# Reading the interface between a minibinder and RidA

The starting design is a helical minibinder of 80 residues that rests against surface loops of its target, the bacterial enamine deaminase RidA of the YjgF/YER057c/UK114 family. All structures and binding outcomes described here are computed, not measured.

Target sequence: MRRRSIVVPGLEHGSNPIPAASRRGPLLATGGVRGVDRESGVLPADVGEQVRHAFANLRAVVEAGGGTVEDVVHVTVFAAADVRAPVNEEWVRMFPDAGSRPARHLLRQELPGGMLVQLEALAFVMEDRESDG

Starting binder sequence: GLKELVDFVEKNVDKYDKKQLKKKFKELNRAKNAYALNNPSPSDRELNKLVSKVAKDITAENLKKILAMIRKIIKEVESQ

On binder helix 2, Phe25 lies against target Val42, while Lys26, Asn29 and Asn33 hydrogen-bond to the backbone of target Glu39, Ser40 and Gly41, respectively. Further along, binder Leu37 meets target His13, and binder Asn38 hydrogen-bonds to target Asn16. On helix 3, Asp44 and Asn48 bond to the backbone of target Gly113. Binder Asn48 also rests on target Leu43, and binder Val51 on target Val42.

Each round is compared with the reference, the best design so far, and its replacements carry forward only if it becomes the new reference.

## Helices 2 and 3 along the target loops

Problem: Binder Lys32 has no steady target contact. Is the Lys32 to Trp variant predicted to bind worse than the starting design?

Solution: No, they are comparable, and the start remains the reference. Tryptophan finds no lasting partner either, probably leaving its large ring little to contribute. Elsewhere, some packing is gained and binder Asn48 loses its hydrogen bond.

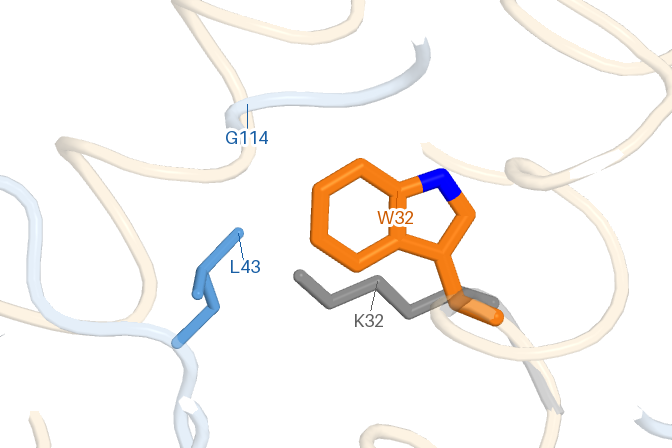
Lys32 to Trp with target Leu43 and Gly114, showing the old side chain in gray, the new in orange and target residues in blue. Each close-up shows one of several predicted models, with close polar atoms joined by dashes; only those that persist from model to model count as bonds in the text.

Problem: Binder Lys26 bonds to the backbone of target Glu39, and binder Ser52 grazes target Val42 through Ala45. How would Lys26 to Asn with Ser52 to Leu change the interaction?

Solution: It would greatly weaken predicted binding. No reliable bound arrangement emerges. Shorter reach at position 26 or crowding at 52 could be responsible, but this round cannot separate them.

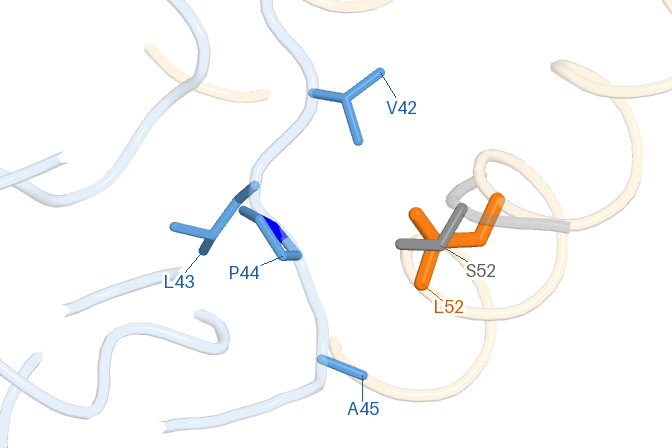
Ser52 to Leu beside target Val42, Leu43, Pro44 and Ala45.

Problem: Binder Asn33 bonds to the backbone of target Gly41, and binder Arg45 brushes target Gly114 and Leu116. Does Asn33 to Asp with Arg45 to Lys hurt binding?

Solution: Yes, predicted binding suffers badly, and the binder's placement becomes uncertain. Aspartate lacks the amide that lets asparagine donate a hydrogen bond, a plausible cause, although the lysine may contribute.

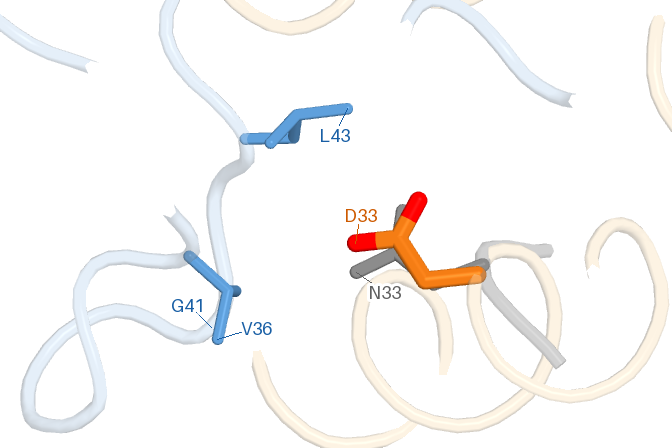
Asn33 to Asp near target Val36, Gly41 and Leu43.

Problem: Binder Arg30, on helix 2, only skims target Pro9, Gly10 and Arg38. Would you expect Arg30 to Gln to loosen the binder's hold?

Solution: No, it tightens the predicted hold, and this variant becomes the reference. Glutamine makes no steady target contact, but binder Lys26 now packs against target Ser40. Removing a positive charge near target Arg38 may relieve repulsion.

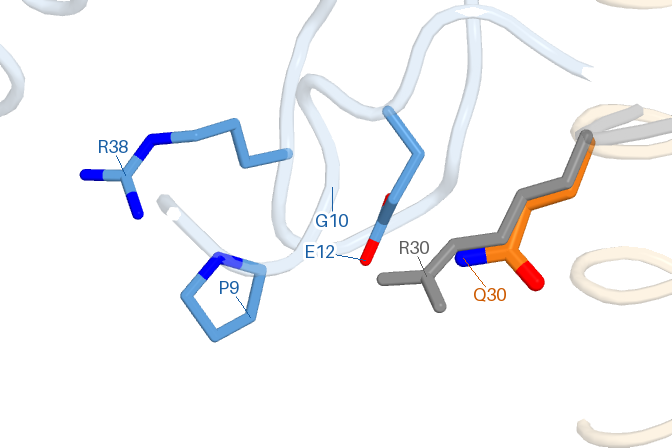
Arg30 to Gln with target Pro9, Gly10, Glu12 and Arg38.

Problem: Binder Asn29 bonds to the backbone of target Ser40 and lies against target Gly41 and Val42. Is the Asn29 to Thr variant worse at binding than the reference?

Solution: Yes, it is predicted to be far worse. Threonine keeps only the contact with target Gly41. Its short, branched side chain probably cannot place a donor where the amide reaches.

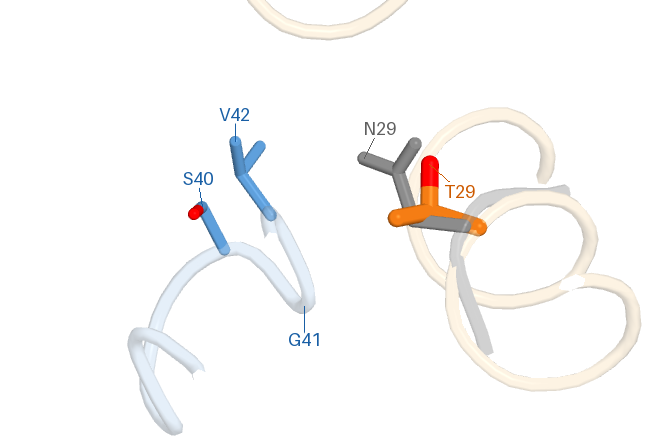
Asn29 to Thr beside target Ser40, Gly41 and Val42.

Problem: In the current reference, binder Ser52 hydrogen-bonds to the backbone of target Ala45. How would Ser52 to Leu alone change the interaction?

Solution: It would sharply weaken the modelled interaction, leaving no dependable pose. Leucine is therefore damaging even without a replacement at position 26, probably because it removes the hydroxyl and pushes bulk against the loop.

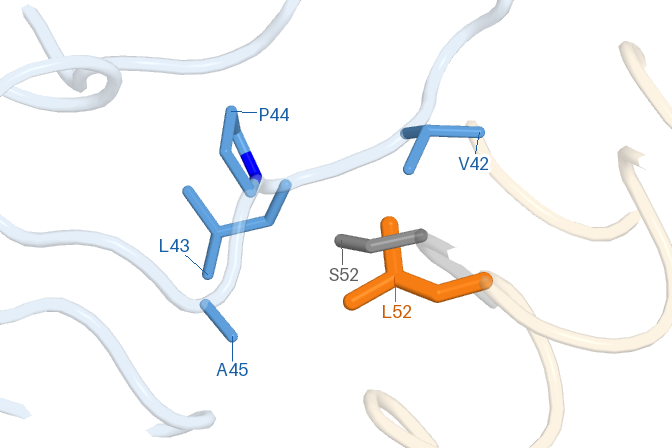
Ser52 to Leu facing target Val42 through Ala45.

Problem: Binder Ala34, on helix 2, lightly touches target Gly14. Does Ala34 to Gly hurt binding?

Solution: No, it helps in the prediction, and Gly34 joins Gln30 in the reference. The faint contact with target Gly14 persists, so the contacts do not explain the gain. Glycine usually destabilizes helices, which makes this a poor general rule to copy.

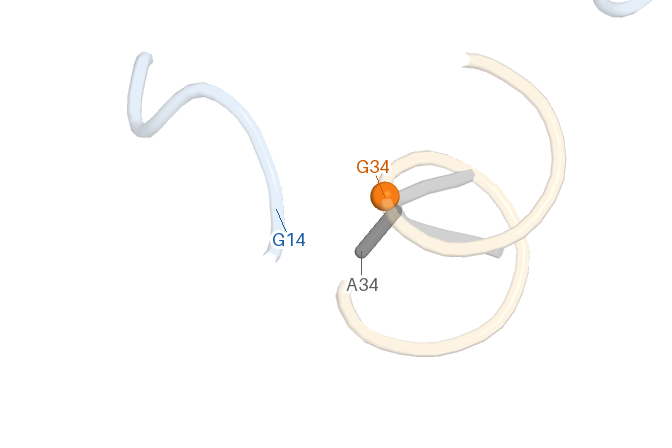
Ala34 to Gly next to target Gly14.

## Opposite target Asn16 and Ala45

Problem: Binder Asn38, on helix 2, hydrogen-bonds to target Asn16. Would you expect Asn38 to Gly to loosen the hold?

Solution: Yes, the computed hold loosens greatly, and no convincing pose remains. Glycine has no side chain to make the bond, and its flexibility may also unsettle this part of the helix.

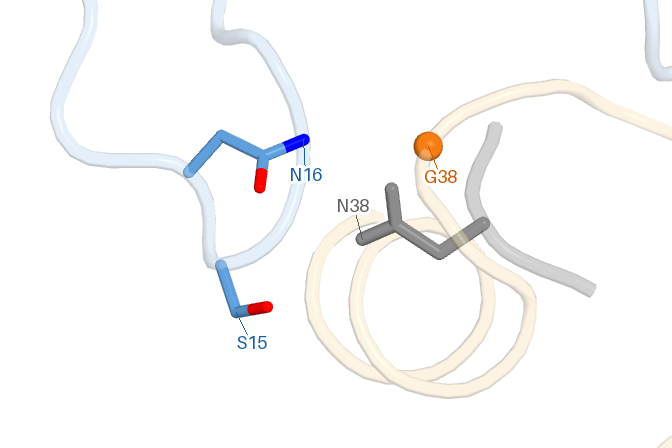
Asn38 to Gly, overlaid on the earlier design's pose, with target Ser15 and Asn16.

Problem: Binder Lys49, on helix 3, just reaches target Ala45. Is the Lys49 to Phe variant a worse binder than the reference?

Solution: No, their predicted binding is comparable, and lysine stays. The ring settles against target Ala45, but covering so small a side chain apparently adds little.

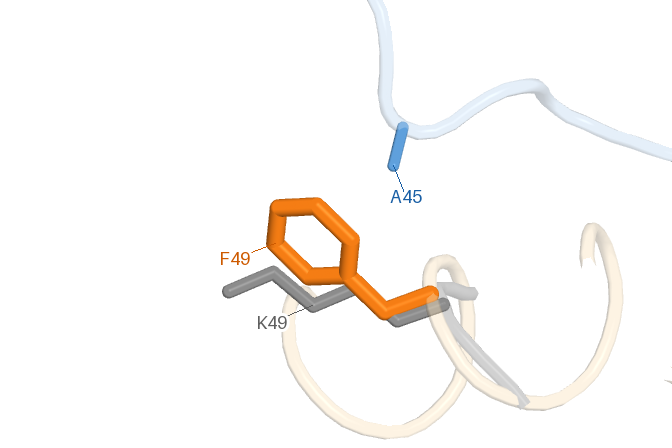
Lys49 to Phe beside target Ala45.

Problem: How would Asn38 to Met, at the binder's hydrogen bond to target Asn16, change the interaction?

Solution: It would weaken it, according to the prediction. Methionine only grazes target Asn16. Together with the glycine result, this suggests that filling the space cannot substitute for the polar amide.

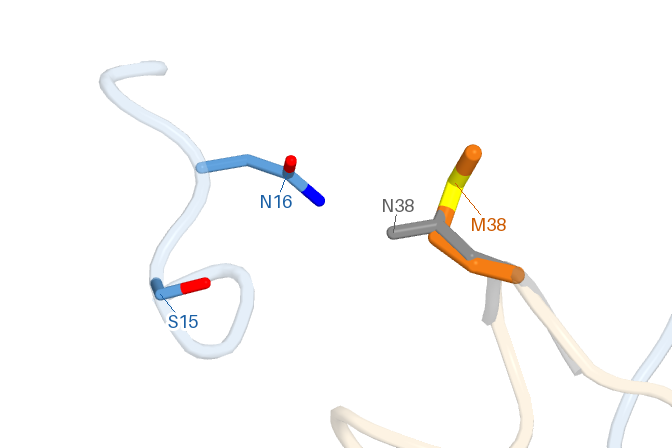
Asn38 to Met near target Ser15 and Asn16.

Problem: Binder Lys49 has only glancing contact with target Ala45. Does Lys49 to Arg hurt binding?

Solution: No, predicted binding is essentially unchanged, and the reference stands. Arginine keeps the charge and leans on target Ala45. Since aromatic and charged residues fare alike, the position seems tolerant.

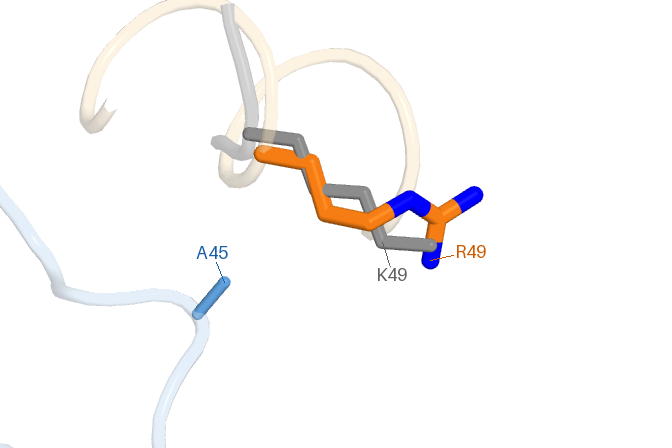
Lys49 to Arg beside target Ala45.

## The polar face of helix 2 and its neighbors

Problem: Binder Asn29 bonds to the backbone of target Ser40 and touches target Gly41, while binder Asp44 rests on target Gly113. Would you expect Asn29 to Asp with Asp44 to Ala to loosen the hold?

Solution: Yes, the predicted hold is much looser, with no trustworthy placement. Losing the donor at position 29 would fit the threonine result, but the effect of the alanine cannot be separated out.

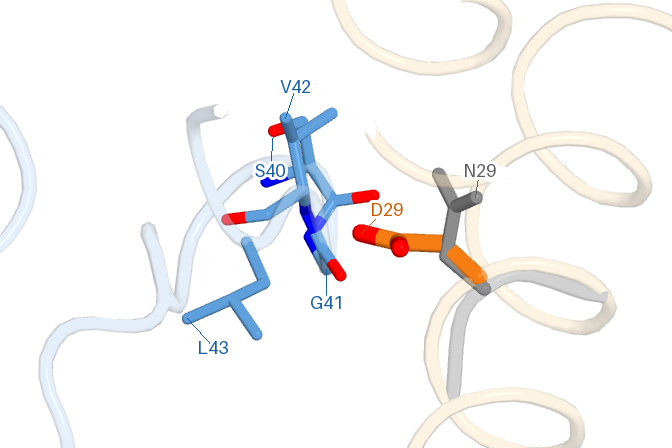
Asn29 to Asp, overlaid on the earlier design's pose, with target Ser40 through Leu43.

Problem: Binder Asn33 bonds to the backbone of target Gly41, and binder Ala36 skims target Pro112 and Gly113. Is a variant with Asn33 to Val and Ala36 to Ile worse than the reference?

Solution: Yes, its computed binding is far worse, and its position on the target is unresolved. Valine cannot make the side-chain hydrogen bond, and isoleucine may crowd the neighboring loop. Either could matter.

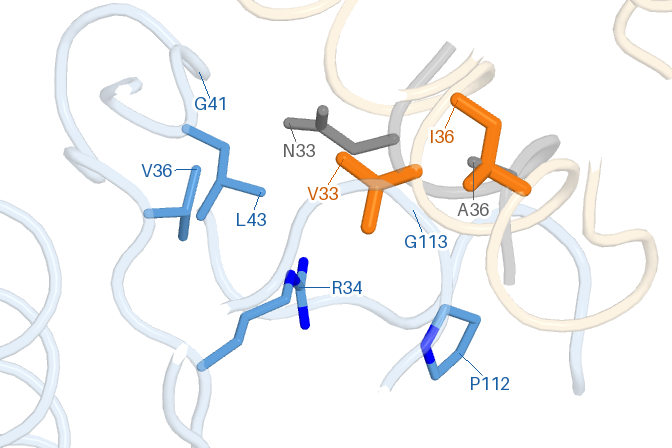
Asn33 to Val and Ala36 to Ile with target residues including Gly41, Pro112 and Gly113.

Problem: How would Asn33 to Phe alone, at the binder's bond to target Gly41, change the interaction?

Solution: It would weaken predicted binding. The ring contacts target His13, Arg34 and Met115, and the backbone of binder Gly34 gains a hydrogen bond to target Asn16. These additions apparently fail to repay the lost bond to target Gly41.

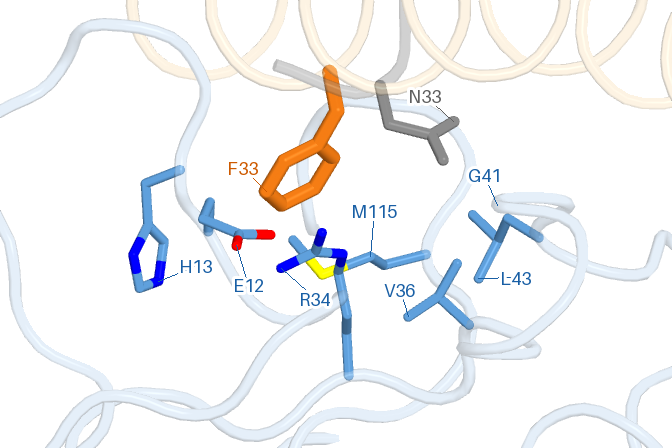
Asn33 to Phe among target residues including His13, Arg34, Gly41 and Met115.

Problem: Binder Asn38 bonds to target Asn16, and binder Asp44 lies against target Gly113. Does Asn38 to Tyr with Asp44 to His hurt binding?

Solution: Yes, it severely hurts modelled binding. Tyrosine rests on target Asn16 without the hydrogen bond, histidine still meets target Gly113, and binder Leu37 gains contact with target Met115. The missing bond fits the other results at position 38, though histidine may share the blame.

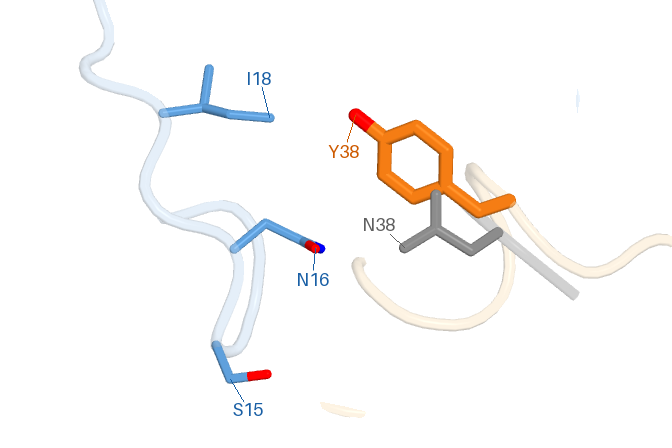
Asn38 to Tyr near target Ser15, Asn16 and Ile18.

Problem: Binder Lys26 lies along target Glu39 and Ser40. Would you expect Lys26 to Ser to loosen the hold?

Solution: Yes, the predicted hold loosens. Serine still touches target Ser40 and even bonds to the backbone of target Glu39. Lysine's length and positive charge beside that glutamate may be worth more than the new bond.

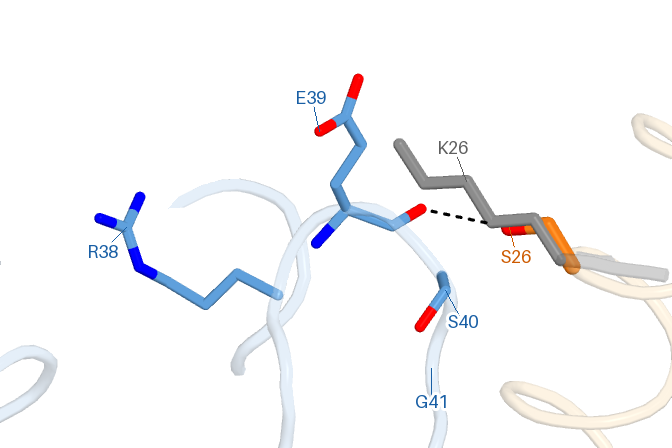
Lys26 to Ser beside target Arg38 through Gly41.

## In and around helix 3

Problem: Binder Leu47, on helix 3, and Leu63, on helix 4, have no steady target contacts. Is a variant with Leu47 to Phe and Leu63 to Val worse at binding than the reference?

Solution: No, it is predicted to be better, and both replacements enter the reference. Neither new residue engages the target, but binder Asn48 gains packing against target Ala45. Repacking within the binder may adjust how helix 3 sits, though neither replacement can be credited alone.

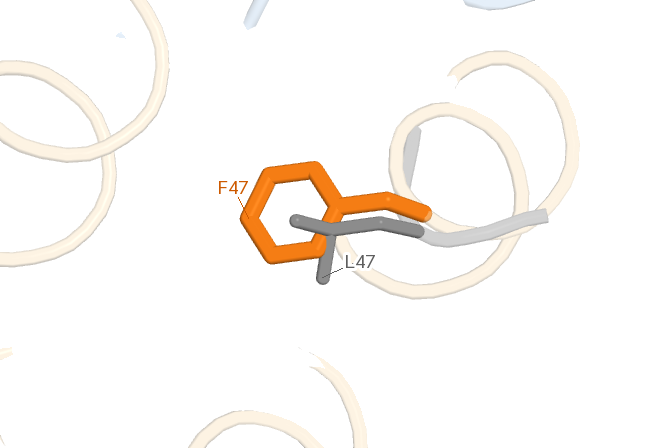
Leu47 to Phe, with no target residue close enough to draw.

Problem: Binder Asn48 contacts target Leu43 and Ala45 and bonds to the backbone of target Gly113. How would Asn48 to Phe change the interaction?

Solution: It would greatly weaken the computed interaction. The ring touches target Leu43, Gly113 and Gly114 without the hydrogen bond. Binder Ala36 gains packing against target Gly113, but binder Asp44 and Val51 lose their contacts, suggesting that the bulk disturbs the seating of helix 3.

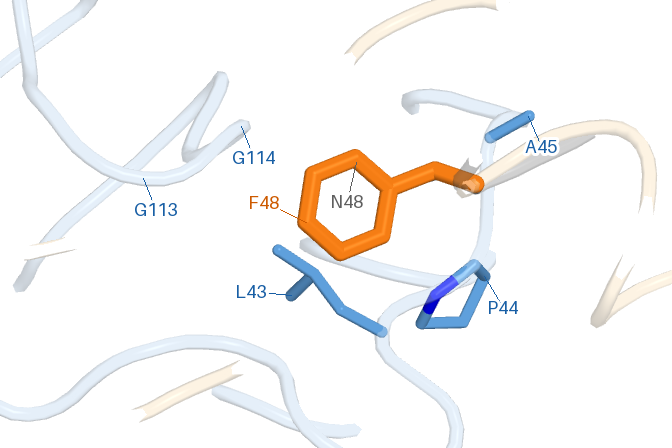
Asn48 to Phe with target Leu43, Pro44, Ala45, Gly113 and Gly114.

Problem: Binder Lys26 rests on target Glu39 and Ser40, and binder Ser52 bonds to the backbone of target Ala45. Does Lys26 to Asn with Ser52 to Met hurt binding?

Solution: Yes, predicted binding falls steeply, and no clear pose is found. Methionine may crowd the loop as leucine seems to, while shortening Lys26 could add to the loss.

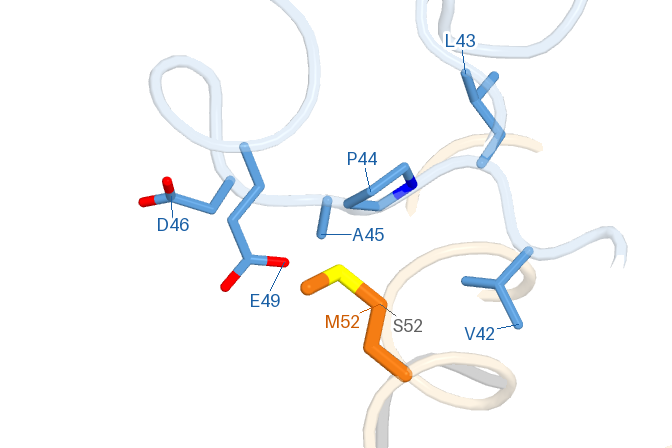
Ser52 to Met, overlaid on the earlier design's pose, with target Val42 through Asp46 and Glu49.

## The whole interface

The best design carries Arg30 to Gln, Ala34 to Gly, Leu47 to Phe and Leu63 to Val. It is predicted to bind far better than the start, and its interface is modelled with confidence.

Final binder sequence: GLKELVDFVEKNVDKYDKKQLKKKFKELNQAKNGYALNNPSPSDREFNKLVSKVAKDITAENVKKILAMIRKIIKEVESQ

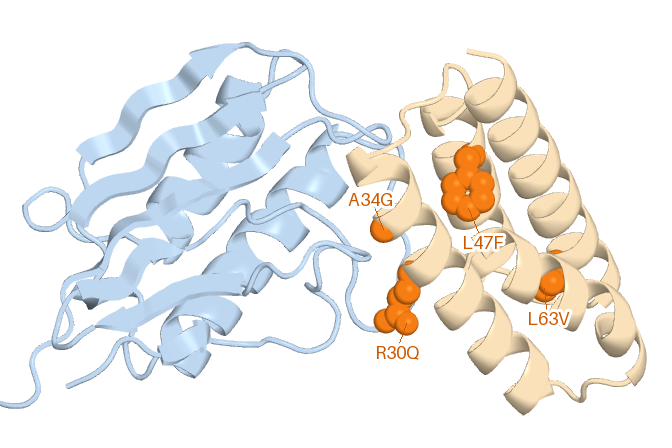
The final complex, with the target in pale blue, the binder in pale orange and side chains that differ from the start as orange spheres.

The predictions favor compact polar side chains that hydrogen-bond to the target's loops, mostly to their backbone. Binder Asn29, Asn33, Asn48 and Ser52 meet the backbone of target Ser40, Gly41, Gly113 and Ala45, respectively, while binder Asn38 pairs with target Asn16. Hydrophobic packing surrounds these bonds, with binder Phe25 and Val51 on target Val42 and binder Leu37 on target His13, although no round tests those positions.

At binder position 26, the long, positive lysine is favored over serine. Neutral glutamine suits position 30, glycine suits 34, and Phe47 and Val63 help as a pair, while positions 32 and 49 tolerate the replacements tried. Above all, the predictions advise against trading the hydrogen-bonding asparagines or Ser52 for bulky hydrophobic residues, even when these bring new contacts, and against shortening Asn29 or Asn38.